# Design review: a minibinder for a putative aliphatic sulfonates-binding protein

Target, a putative aliphatic sulfonates-binding protein from Pseudomonadota: MTSASAAAPLAKESQTVLRVGVASRLGQDLWFKASGEDQHLPYTVQWVNFDAAPPAMDALLADSIDTFWGGDTPAVFLAYNQRDAKVVAASEKGLFGALLVAKDSPITTVEQLKGKKIAVYRGSGFHNSLLSILQDHGLSADDVQLSYLAPAEGLAALTQGRVAAWGIWDPNAAIAEKTFGARILATPRTFSLGLQFASQKTLADRGKSQALQDFLLRSYRATAWLRAHPQRWAELQAKEANISPDVARLAASRVGGQFVPIDAGLDKAVQTIADNFYRLGIIDHATDVSPVFDARYTAFLQQRLLEKK

Starting binder, 65 residues: MKMSIDEILKIFIDQVKEGNRKDISPELRKSIRKFAKENPPELEGKSPEQIMAIFQAMYYSDADF

Folding the sequences together gives this model.
């Protein structure tokens, strides 16, 4: 009865449902809502909420969702575990993150962290960003005492003086700055990437693969809108995230999400993360990340999004 | 100042429910309550606003991994 059709589906008659995981309470569903990119979709989007990227990845691999946007380190674990999902799109500065010191800390340079405790969430994208910050200042992980803490414990430890610095991303970085007077000591030269993951089953489904192409374009237009309207985005963040207006304004002022093509440069950037995680023992064997990339949408996105930065 | 940790937690939970359609999951709510009831050293000496911010950090523990 069913047959593959070469004809383009009509928007009103489309039965295509794209199940999109949202692993952040300030994620793609809110980007679409804020920008109006959720209007006039020629397919249906079902948003599926997760508390973090790992359960979203599990759902992706179990065929409970079709795609989700997350940080860069899930690509390393995807390659390491040889699972059959793909990275289909990327953005720079997926998450703003910073190395913070307490309000009254005498520390003003990264070099002063030698021999000190630094809190970071193990295996997060900022864990890798921290290594690059240290390297840029002539230090390595061996020159400091890494303390692996979840965000709430890291915030508490910083503000009680139990660690000298804390590596964290927004909105938690902005919370620390506005509510506790924390100071940015350093930011990485290259922020954590934002990556869109899709299942092979989704990519093999013609209707879903076509819907995903339009969805990705809309997602980049949505983040461009957020960067152009930081006050409007801050108002939505404050309402939806239940955070203070000051925190929301600060976080909204440093939104990224600019397009990055899937190319040799992206491959090298993610490969560097995998190599660092192997050296640190986060993964127990060298891992080639190249197989996780699928550049099928890059030319289309590049053509539609090419703008002077 | 004189507000208990339990009162701050109730305010936080009510604010999440009121201002966000993405309600706090039962599992996360239980984790925040357990954290608050254990009265860890992390909460000592902090203002109600600061304790609220720590609960928000648990709520926004979405990792970039």
């Amino acid at each position: 009865m069913t047959s593959a059709s070469a004809a383009a589906p009509l928007a009103k008659e489309s039965q295509t449902v794209l199940r999109v995981g949202v692993a952040s309470r300030l994620g793609q569903d809110l980007w679409f809502k804020a920008s109006g990119e959720d209007q006039h979709l020629p397919y249906t989007v079902q948003w599926v909420n997760f508390d973090a990227a790992p359960p979203a990845m599990d759902a992706l691999l179990a065929d409970s969702i079709d795609t989700f946007w997350g940080g860069d380190t899930p690509a390393v674990f995807l390659a390491y575990n040889q699972r059959d999902a793909k990275v289909v799109a990327a953005s720079e500065k997926g998450l703003f993150g910073a190395l913070l010191v307490a309000k009254d800390s005498p520390i003003t340079t990264v070099e002063q962290l030698k021999g000190k405790k630094i809190a970071v969430y193990r295996g997060s994208g900022f864990h890798n960003s921290l290594l690059s910050i240290l390297q840029d200042h002539g230090l390595s992980a061996d020159d400091v005492q890494l303390s692996y803490l979840a965000p709430a414990e890291g915030l508490a430890a910083l503000t009680q003086g139990r660690v000298a610095a804390w590596g964290i991303w927004d909105p938690n970085a902005a919370i620390a700055e506005k509510t506790f007077g924390a100071r940015i000591l350093a930011t990485p030269r290259t922020f954590s990437l934002g990556l869109q993951f899709a299942s092979q089953k989704t990519l093999a489904d013609r209707g879903k693969s076509q819907a995903l192409q339009d969805f990705l374009l809309r997602s980049y237009r949505a983040t461009a809108w957020l960067r152009a309207h930081p006050q409007r985005w801050a108002e939505l963040q404050a309402k939806e995230a239940n955070i203070s207006p000051d925190v929301a304004r600060l976080a909204a002022s440093r939104v990224g999400g600019q397009f990055v093509p899937i190319d040799a440069g992206l491959d090298k950037a993610v490969q560097t993360i995998a190599d660092n995680f192997y050296r640190l023992g986060i993964i127990d064997h060298a891992t080639d990340v190249s197989p996780v990339f699928d550049a099928r949408y890059t030319a289309f996105l590049q053509q539609r999004l090419l703008e002077k930065k | 100042m004189k507000m208990s940790i339990d009162e701050i937690l109730k305010i936080f939970i009510d604010q999440v429910k009121e201002g966000n359609r993405k309600d706090i999951s039962p599992e996360l709510r239980k984790s925040i309550r357990k954290f608050a009831k254990e009265n860890p050293p992390e909460l000592e000496g902090k203002s109600p606003e600061q304790i609220m911010a720590i609960f928000q950090a648990m709520y926004y523990s979405d990792a970039d991994f």

The binder lies mainly against the target through its third helix and C-terminal tail. The helix faces a largely nonpolar surface formed by target Ala152, Leu155, Thr179 and Phe180, and its far end reaches target Arg25, Pro171 and Ala241. The tail extends toward target Tyr121, Ser124 and Trp169, while a binder loop meets target Gln160 and Arg162.

All structures and binding changes here are computed by a model, not measured. Each variant makes one or two replacements in the binder and is compared with the current lead, the best design up to that point.

## Alanine 57 to valine

This replacement seems to help predicted binding, and the variant becomes the current lead. Ala57, in helix 3, touches only target Ala152. Valine keeps that contact and adds Pro151, Leu155, Asn172 and Ile175, so its two extra methyl groups probably fill a mostly nonpolar hollow that alanine leaves open.

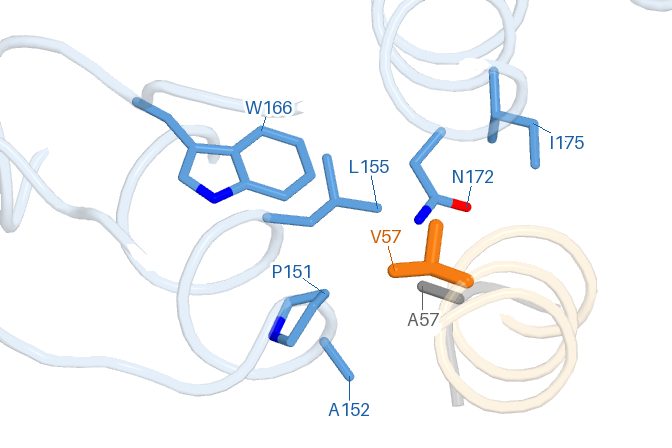
Alanine 57 to valine, with the old side chain gray, the new one orange, and target residues including Pro151, Leu155 and Ile175 blue. Only one of the repeated predictions is pictured each time, with dashes for its possible hydrogen bonds; the text follows the consensus of the predictions, so the two can differ.

## Tyrosine 59 to aspartate

The computed verdict is strongly detrimental. Tyr59, near the end of helix 3, rests against target Arg25, and with aspartate the model finds no reliable placement for the binder. A carboxylate might seem a natural partner for arginine, but it lacks the broad ring surface that this contact appears to need.

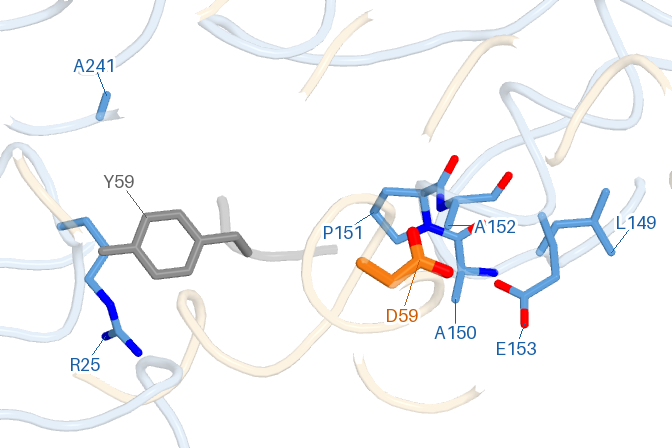
Tyrosine 59 to aspartate, laid onto the earlier design's pose, with target Arg25 and Ala241.

## Glycine 19 to aspartate and phenylalanine 35 to valine

With these in place, the binder is predicted to bind worse. Loop position 19 only grazes the target before and after, though it now carries a negative charge near target Glu240. In helix 2, Phe35 lies against target Ala152 and Glu153, whereas valine holds no lasting contact. Binder Ile54, Tyr60 and Asp62 also lose contacts. Either replacement could be responsible.

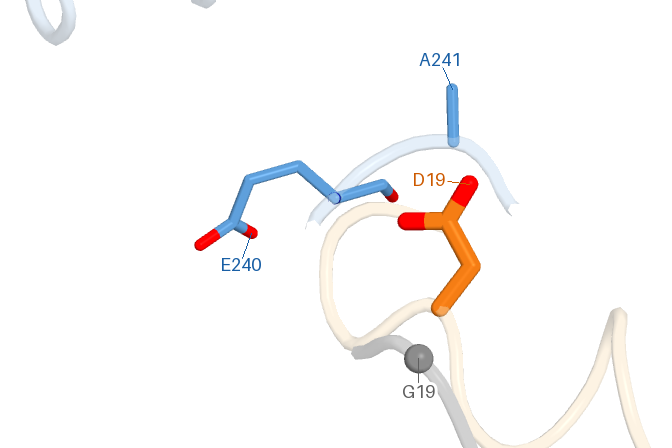
Glycine 19 to aspartate beside target Glu240 and Ala241, with the old binder laid onto the new pose.

## Valine 57 to methionine and aspartate 64 to asparagine

In silico, this pair should lower affinity. Methionine keeps valine's partners and reaches target Trp166, but binder Ile54 loses target Leu155, perhaps because the longer side chain crowds the helix. In the tail, Asp64 touches target Gly71 and Leu95 and hydrogen bonds with Thr73 and Gly125, while asparagine touches only Trp169. The two effects cannot be separated.

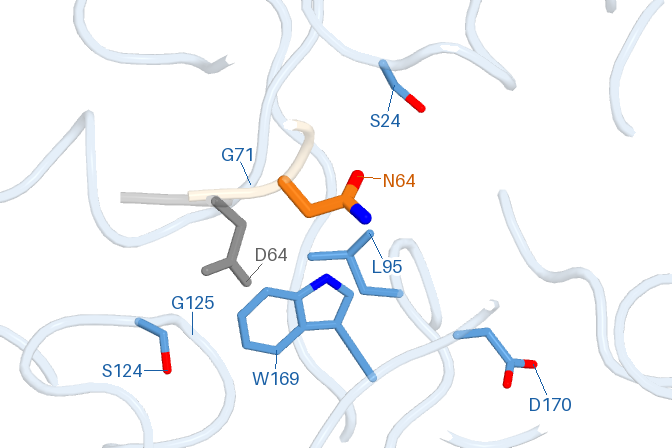
Aspartate 64 to asparagine, with target Gly71, Leu95, Gly125 and Trp169.

## Arginine 21 to lysine and isoleucine 54 to aspartate

These replacements seem to hurt predicted binding. Loop residue Arg21 leans on target Glu240, and lysine has no stable partner despite keeping the charge. Ile54, in helix 3, sits against target Leu155 and Phe180, while aspartate scarcely reaches the surface. The binder shifts, and its Gln15, Lys22 and Ser25 lose contacts. Placing a charge against a nonpolar patch is a plausible cost, though the lysine may contribute.

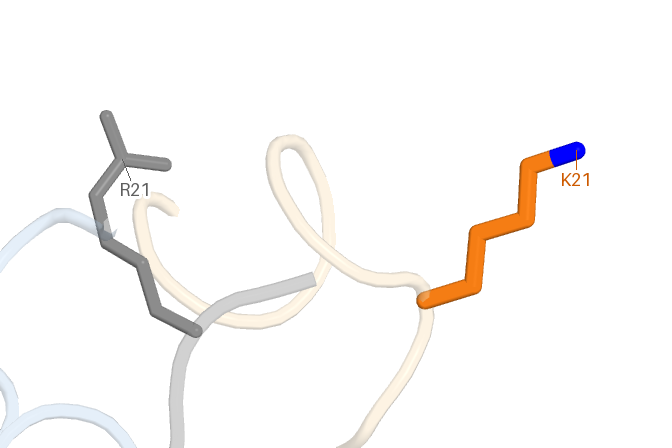
Arginine 21 to lysine, with the old binder laid onto the new pose and no target residue close enough to draw.

## Tyrosine 59 to glutamine

The prediction finds this highly detrimental. Tyrosine's packing against target Arg25 gives way to a complex the model cannot place with confidence. Glutamine is neutral and can hydrogen bond, so the earlier result with aspartate is unlikely to come from charge alone.

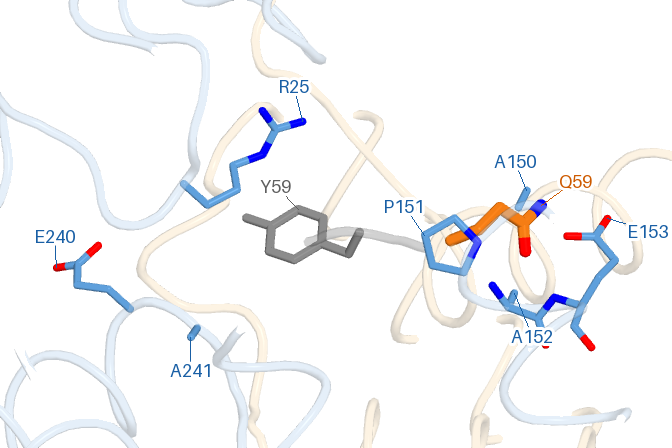
Tyrosine 59 to glutamine, laid onto the earlier design's pose, with target Arg25, Glu240 and Ala241.

## Isoleucine 24 to methionine and glutamine 50 to proline

With this pair, the modelled binder plausibly binds far worse, and no dependable pose emerges. Binder Ile24 is a loop residue without a regular target partner, while Gln50 in helix 3 lies on target Phe180. Proline lacks a backbone amide hydrogen and could distort that helix, making it the likelier cause, although it is not tested alone.

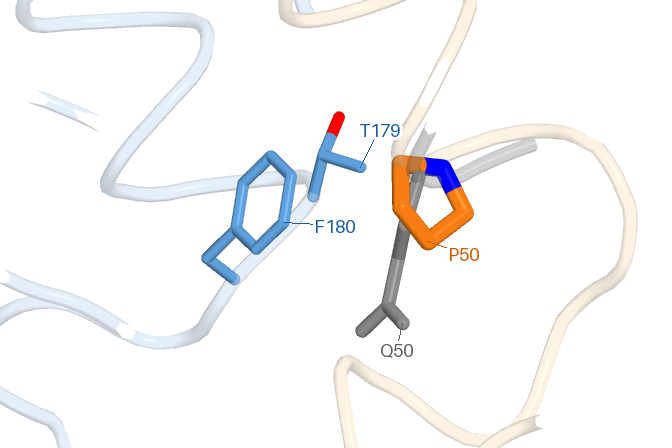
Glutamine 50 to proline, with target Thr179 and Phe180.

## Glutamate 49 to lysine and isoleucine 54 to asparagine

Computed affinity should fall sharply with these two helix 3 replacements. Glu49 only brushes target Thr179, whereas Ile54 covers target Leu155 and Phe180. The variant has no trustworthy pose to inspect. A polar amide probably suits that greasy patch poorly, but the charge reversal at 49 may also matter.

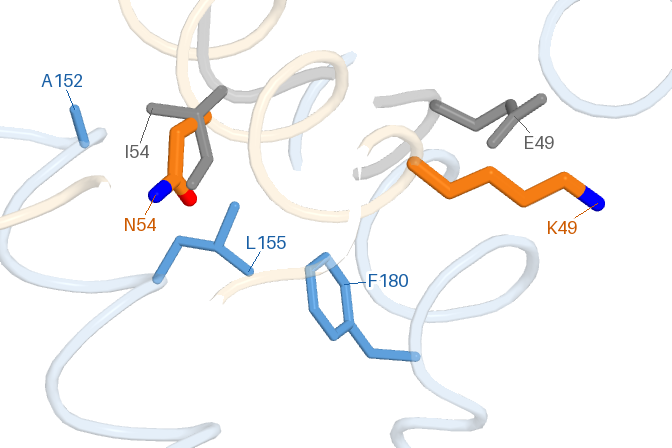
Isoleucine 54 to asparagine and glutamate 49 to lysine, with target Ala152, Leu155 and Phe180.

## Tyrosine 59 to glutamate

This replacement seems to hurt binding badly in the model, again leaving the binder's position uncertain. Glutamate reaches farther than aspartate, yet still does not substitute for tyrosine against target Arg25. Taken together, the polar replacements suggest that the ring's bulk or flat face matters more than an opposite charge.

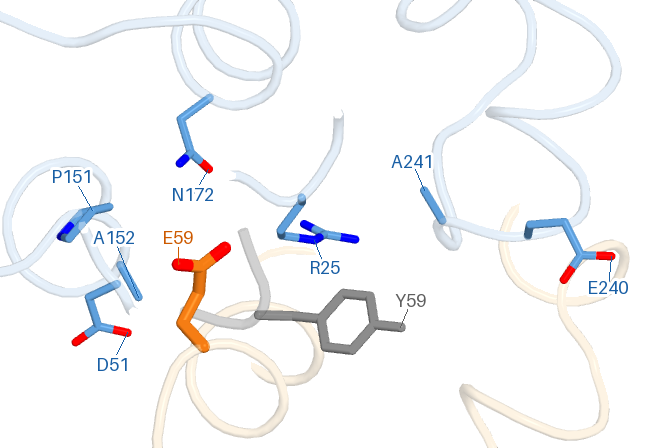
Tyrosine 59 to glutamate, with target Arg25, Asp51 and Ala241.

## Alanine 53 to glutamine and valine 57 to isoleucine

The predicted effect is severely detrimental. Ala53 fits against target Thr179 and Phe180, and Val57 occupies the hollow one helical turn away. With both enlarged, the model settles on no convincing arrangement. This face of helix 3 may have little room to spare, though neither replacement can be singled out.

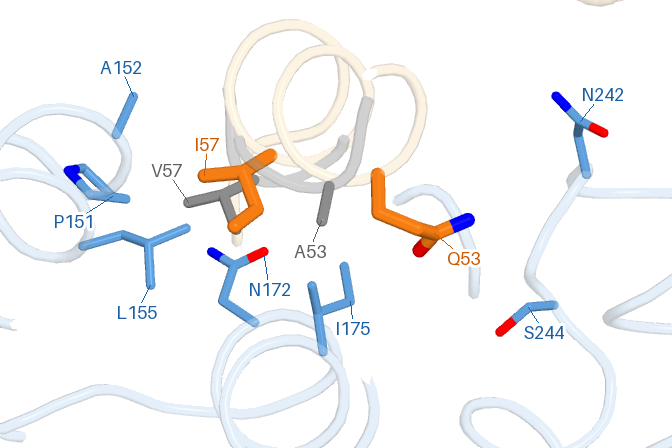
Valine 57 to isoleucine and alanine 53 to glutamine, with target Pro151, Leu155, Asn172 and Ile175.

## Glutamate 42 to leucine and glutamine 56 to asparagine

With these in place, the binder is expected to bind better, and both carry into the current lead. In the loop, Leu42 keeps glutamate's packing on target Ala156 and Arg162 but gives up the Arg162 salt bridge and a backbone hydrogen bond to Gln160. In helix 3, Asn56 keeps the hydrogen bond to the backbone of target Asn242 and loses contact with Ile243.

Elsewhere, binder Glu44 and Lys46 gain hydrogen bonds to target Gln160, and Ile54 reaches target Ala156, while binder Gln15 loses its bond to Asn242. The loop may be seating better, but the credit belongs to the pair.

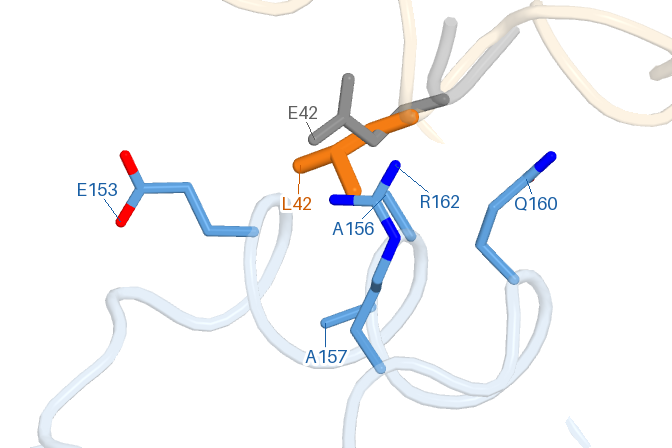
Glutamate 42 to leucine, with target Ala156, Gln160 and Arg162.

## Aspartate 64 to valine

In silico, this should leave affinity about the same, so the current lead stands. Asp64 hydrogen bonds to the backbone of target Gly125 and Phe126, but also sits near the like charge of Asp72. Valine retains only the packing on target Trp169. Lost bonds and relieved repulsion may cancel, or this part of the tail may simply contribute little.

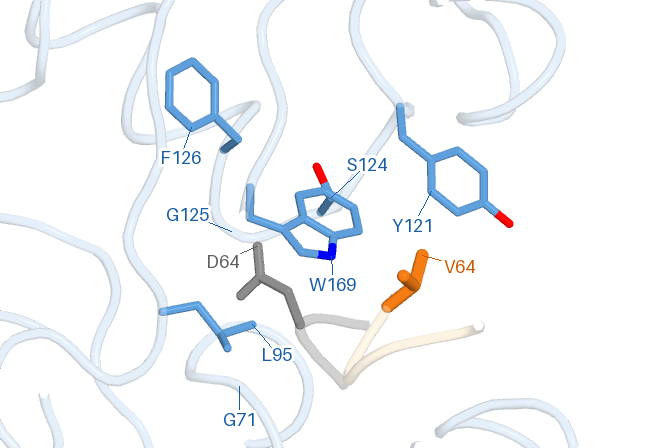
Aspartate 64 to valine, with target Gly125, Phe126 and Trp169.

## Isoleucine 51 to leucine and tyrosine 60 to asparagine

This helix 3 pair seems to matter little for predicted binding and is not kept. Position 51 has no persistent target contact with either residue. Asn60 gives up tyrosine's packing on target Arg25 and Leu26, keeps Pro171 and Ala241, and hydrogen bonds to the Ala241 backbone. Binder Asn56, Tyr59 and Ser61 gain packing, which may offset the missing ring.

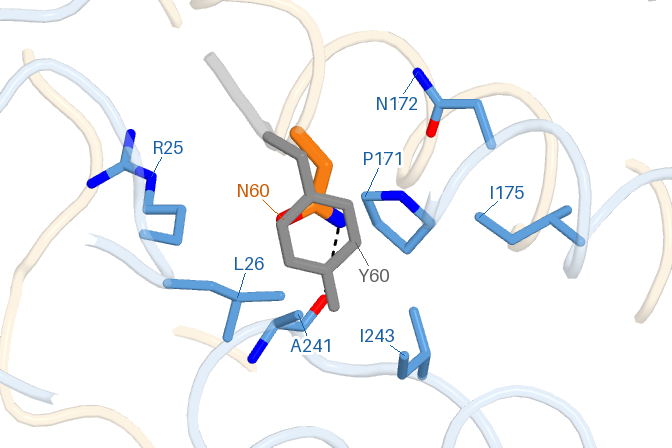
Tyrosine 60 to asparagine, with target Arg25, Leu26, Pro171 and Ala241.

## Asparagine 39 to leucine

The modelled verdict is detrimental. Loop residue Asn39 has no steady partner, and leucine adds contact with target Glu153, a charged neighbor that offers a nonpolar side chain little. Farther away, binder Arg21 moves from target Lys239 and Asn242 toward Ser24 and Arg25, and binder Lys22 loses its hydrogen bond to target Asn49. A change in loop shape could explain this, but the contacts do not establish it.

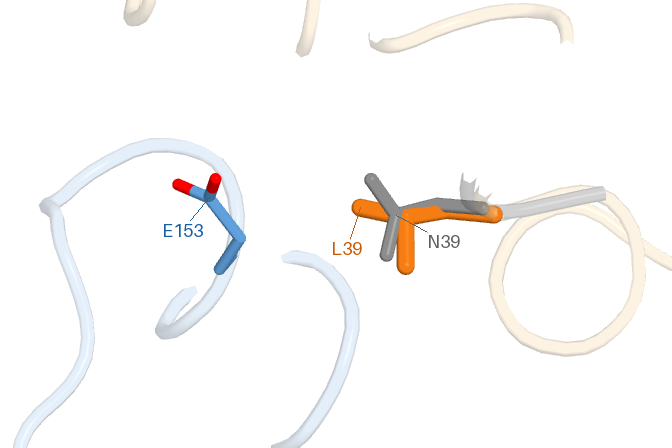
Asparagine 39 to leucine, with target Glu153.

## Phenylalanine 35 to leucine and glutamate 44 to glutamine

With both replacements, the binder plausibly binds worse in the prediction. Gln44 preserves the loop's backbone hydrogen bond to target Gln160, but Leu35 loses the ring's contacts with target Ala152 and Glu153. Binder Glu49, Gln50 and Asn56 gain contacts while Lys22, Tyr59 and Asp64 lose some. Both variants that shrink Phe35 fare worse, hinting that its reach matters, though each carries another replacement.

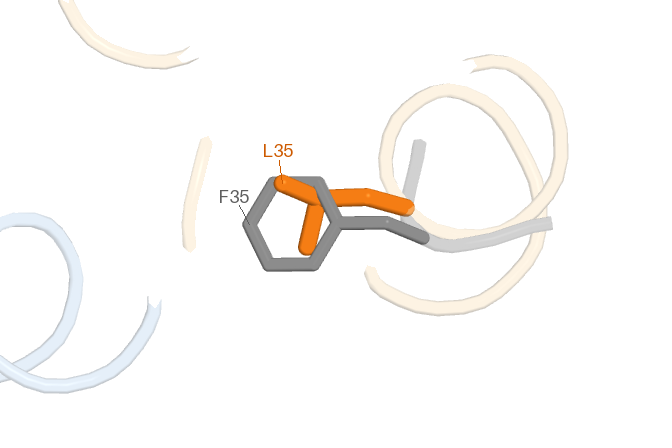
Phenylalanine 35 to leucine, with the old binder laid onto the new pose and no target residue near enough to draw.

## Isoleucine 54 to valine and tyrosine 60 to asparagine

This pair should raise computed affinity, and the variant becomes the current lead. Val54 remains nonpolar but only lightly touches target Ala152, Leu155 and Phe180, where isoleucine packs fully. Asn60 again trades packing on target Arg25 and Leu26 for a hydrogen bond to the Ala241 backbone. Binder Gln15 regains its bond to target Asn242. Binder Arg21 leaves target Lys239 and Asn242 for the Arg25 backbone and a salt bridge with Asp29, while binder Glu44 loses its bond to target Gln160.

Since Asn60 makes little difference when paired with Leu51, valine or the combination may be what helps, perhaps by letting the binder settle differently.

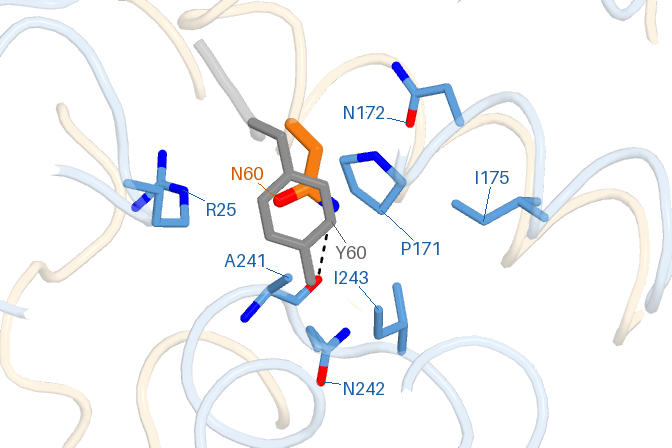
Tyrosine 60 to asparagine, with target Arg25, Pro171 and Ala241.

## Arginine 21 to tyrosine and glutamate 49 to leucine

These replacements seem to hurt predicted binding. Arg21 forms salt bridges with target Asp29 and Glu240, hydrogen bonds to the Arg25 backbone and touches Leu30. Tyrosine keeps only packing on Glu240. Leu49 makes slighter contact with target Thr179 than glutamate does, and binder Gln15 loses its bond to target Asn242. Removing a positive charge from between two acids is a likely cost, though it is not isolated.

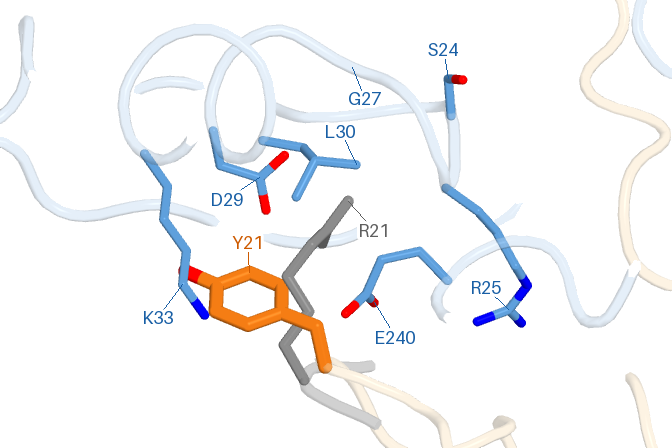
Arginine 21 to tyrosine, with target Arg25, Asp29, Leu30 and Glu240.

## The resulting design

The best design overall is the variant with isoleucine 54 to valine and tyrosine 60 to asparagine, which also carries Leu42, Asn56 and Val57. It is predicted to bind far better than the start, with a confidently modelled interface.

Its sequence: MKMSIDEILKIFIDQVKEGNRKDISPELRKSIRKFAKENPPLLEGKSPEQIMAVFNVMYNSDADF

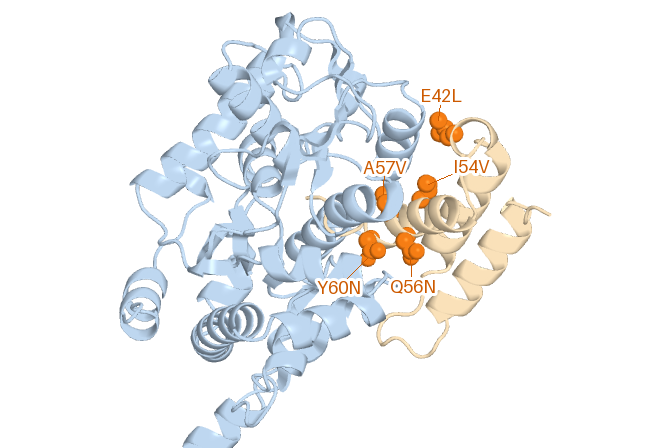
The whole final complex, with the target pale blue, the binder pale orange and the side chains that differ from the start as orange spheres.

## What this target wants from a binder

The predictions favor compact nonpolar side chains along helix 3, facing the target surface from Pro151 and Leu155 to Ile175 and Phe180. Valine at binder position 57 has the clearest support, with Ala53 and Val54 beside it. Tyr59 against target Arg25 appears essential among the residues tried, whereas position 60 accepts an asparagine that bonds to the target backbone.

Around that core, paired replacements support keeping Arg21 between target Asp29 and Glu240, Phe35 against target Ala152 and Glu153, and Leu42 together with Asn56. Position 64 tolerates valine despite the lost hydrogen bonds.

The predictions disfavor aspartate, glutamate or glutamine at 59 and leucine at 39. With less certainty about the cause, they also disfavor polar residues at 54, proline at 50, and larger side chains than alanine at 53 or valine at 57.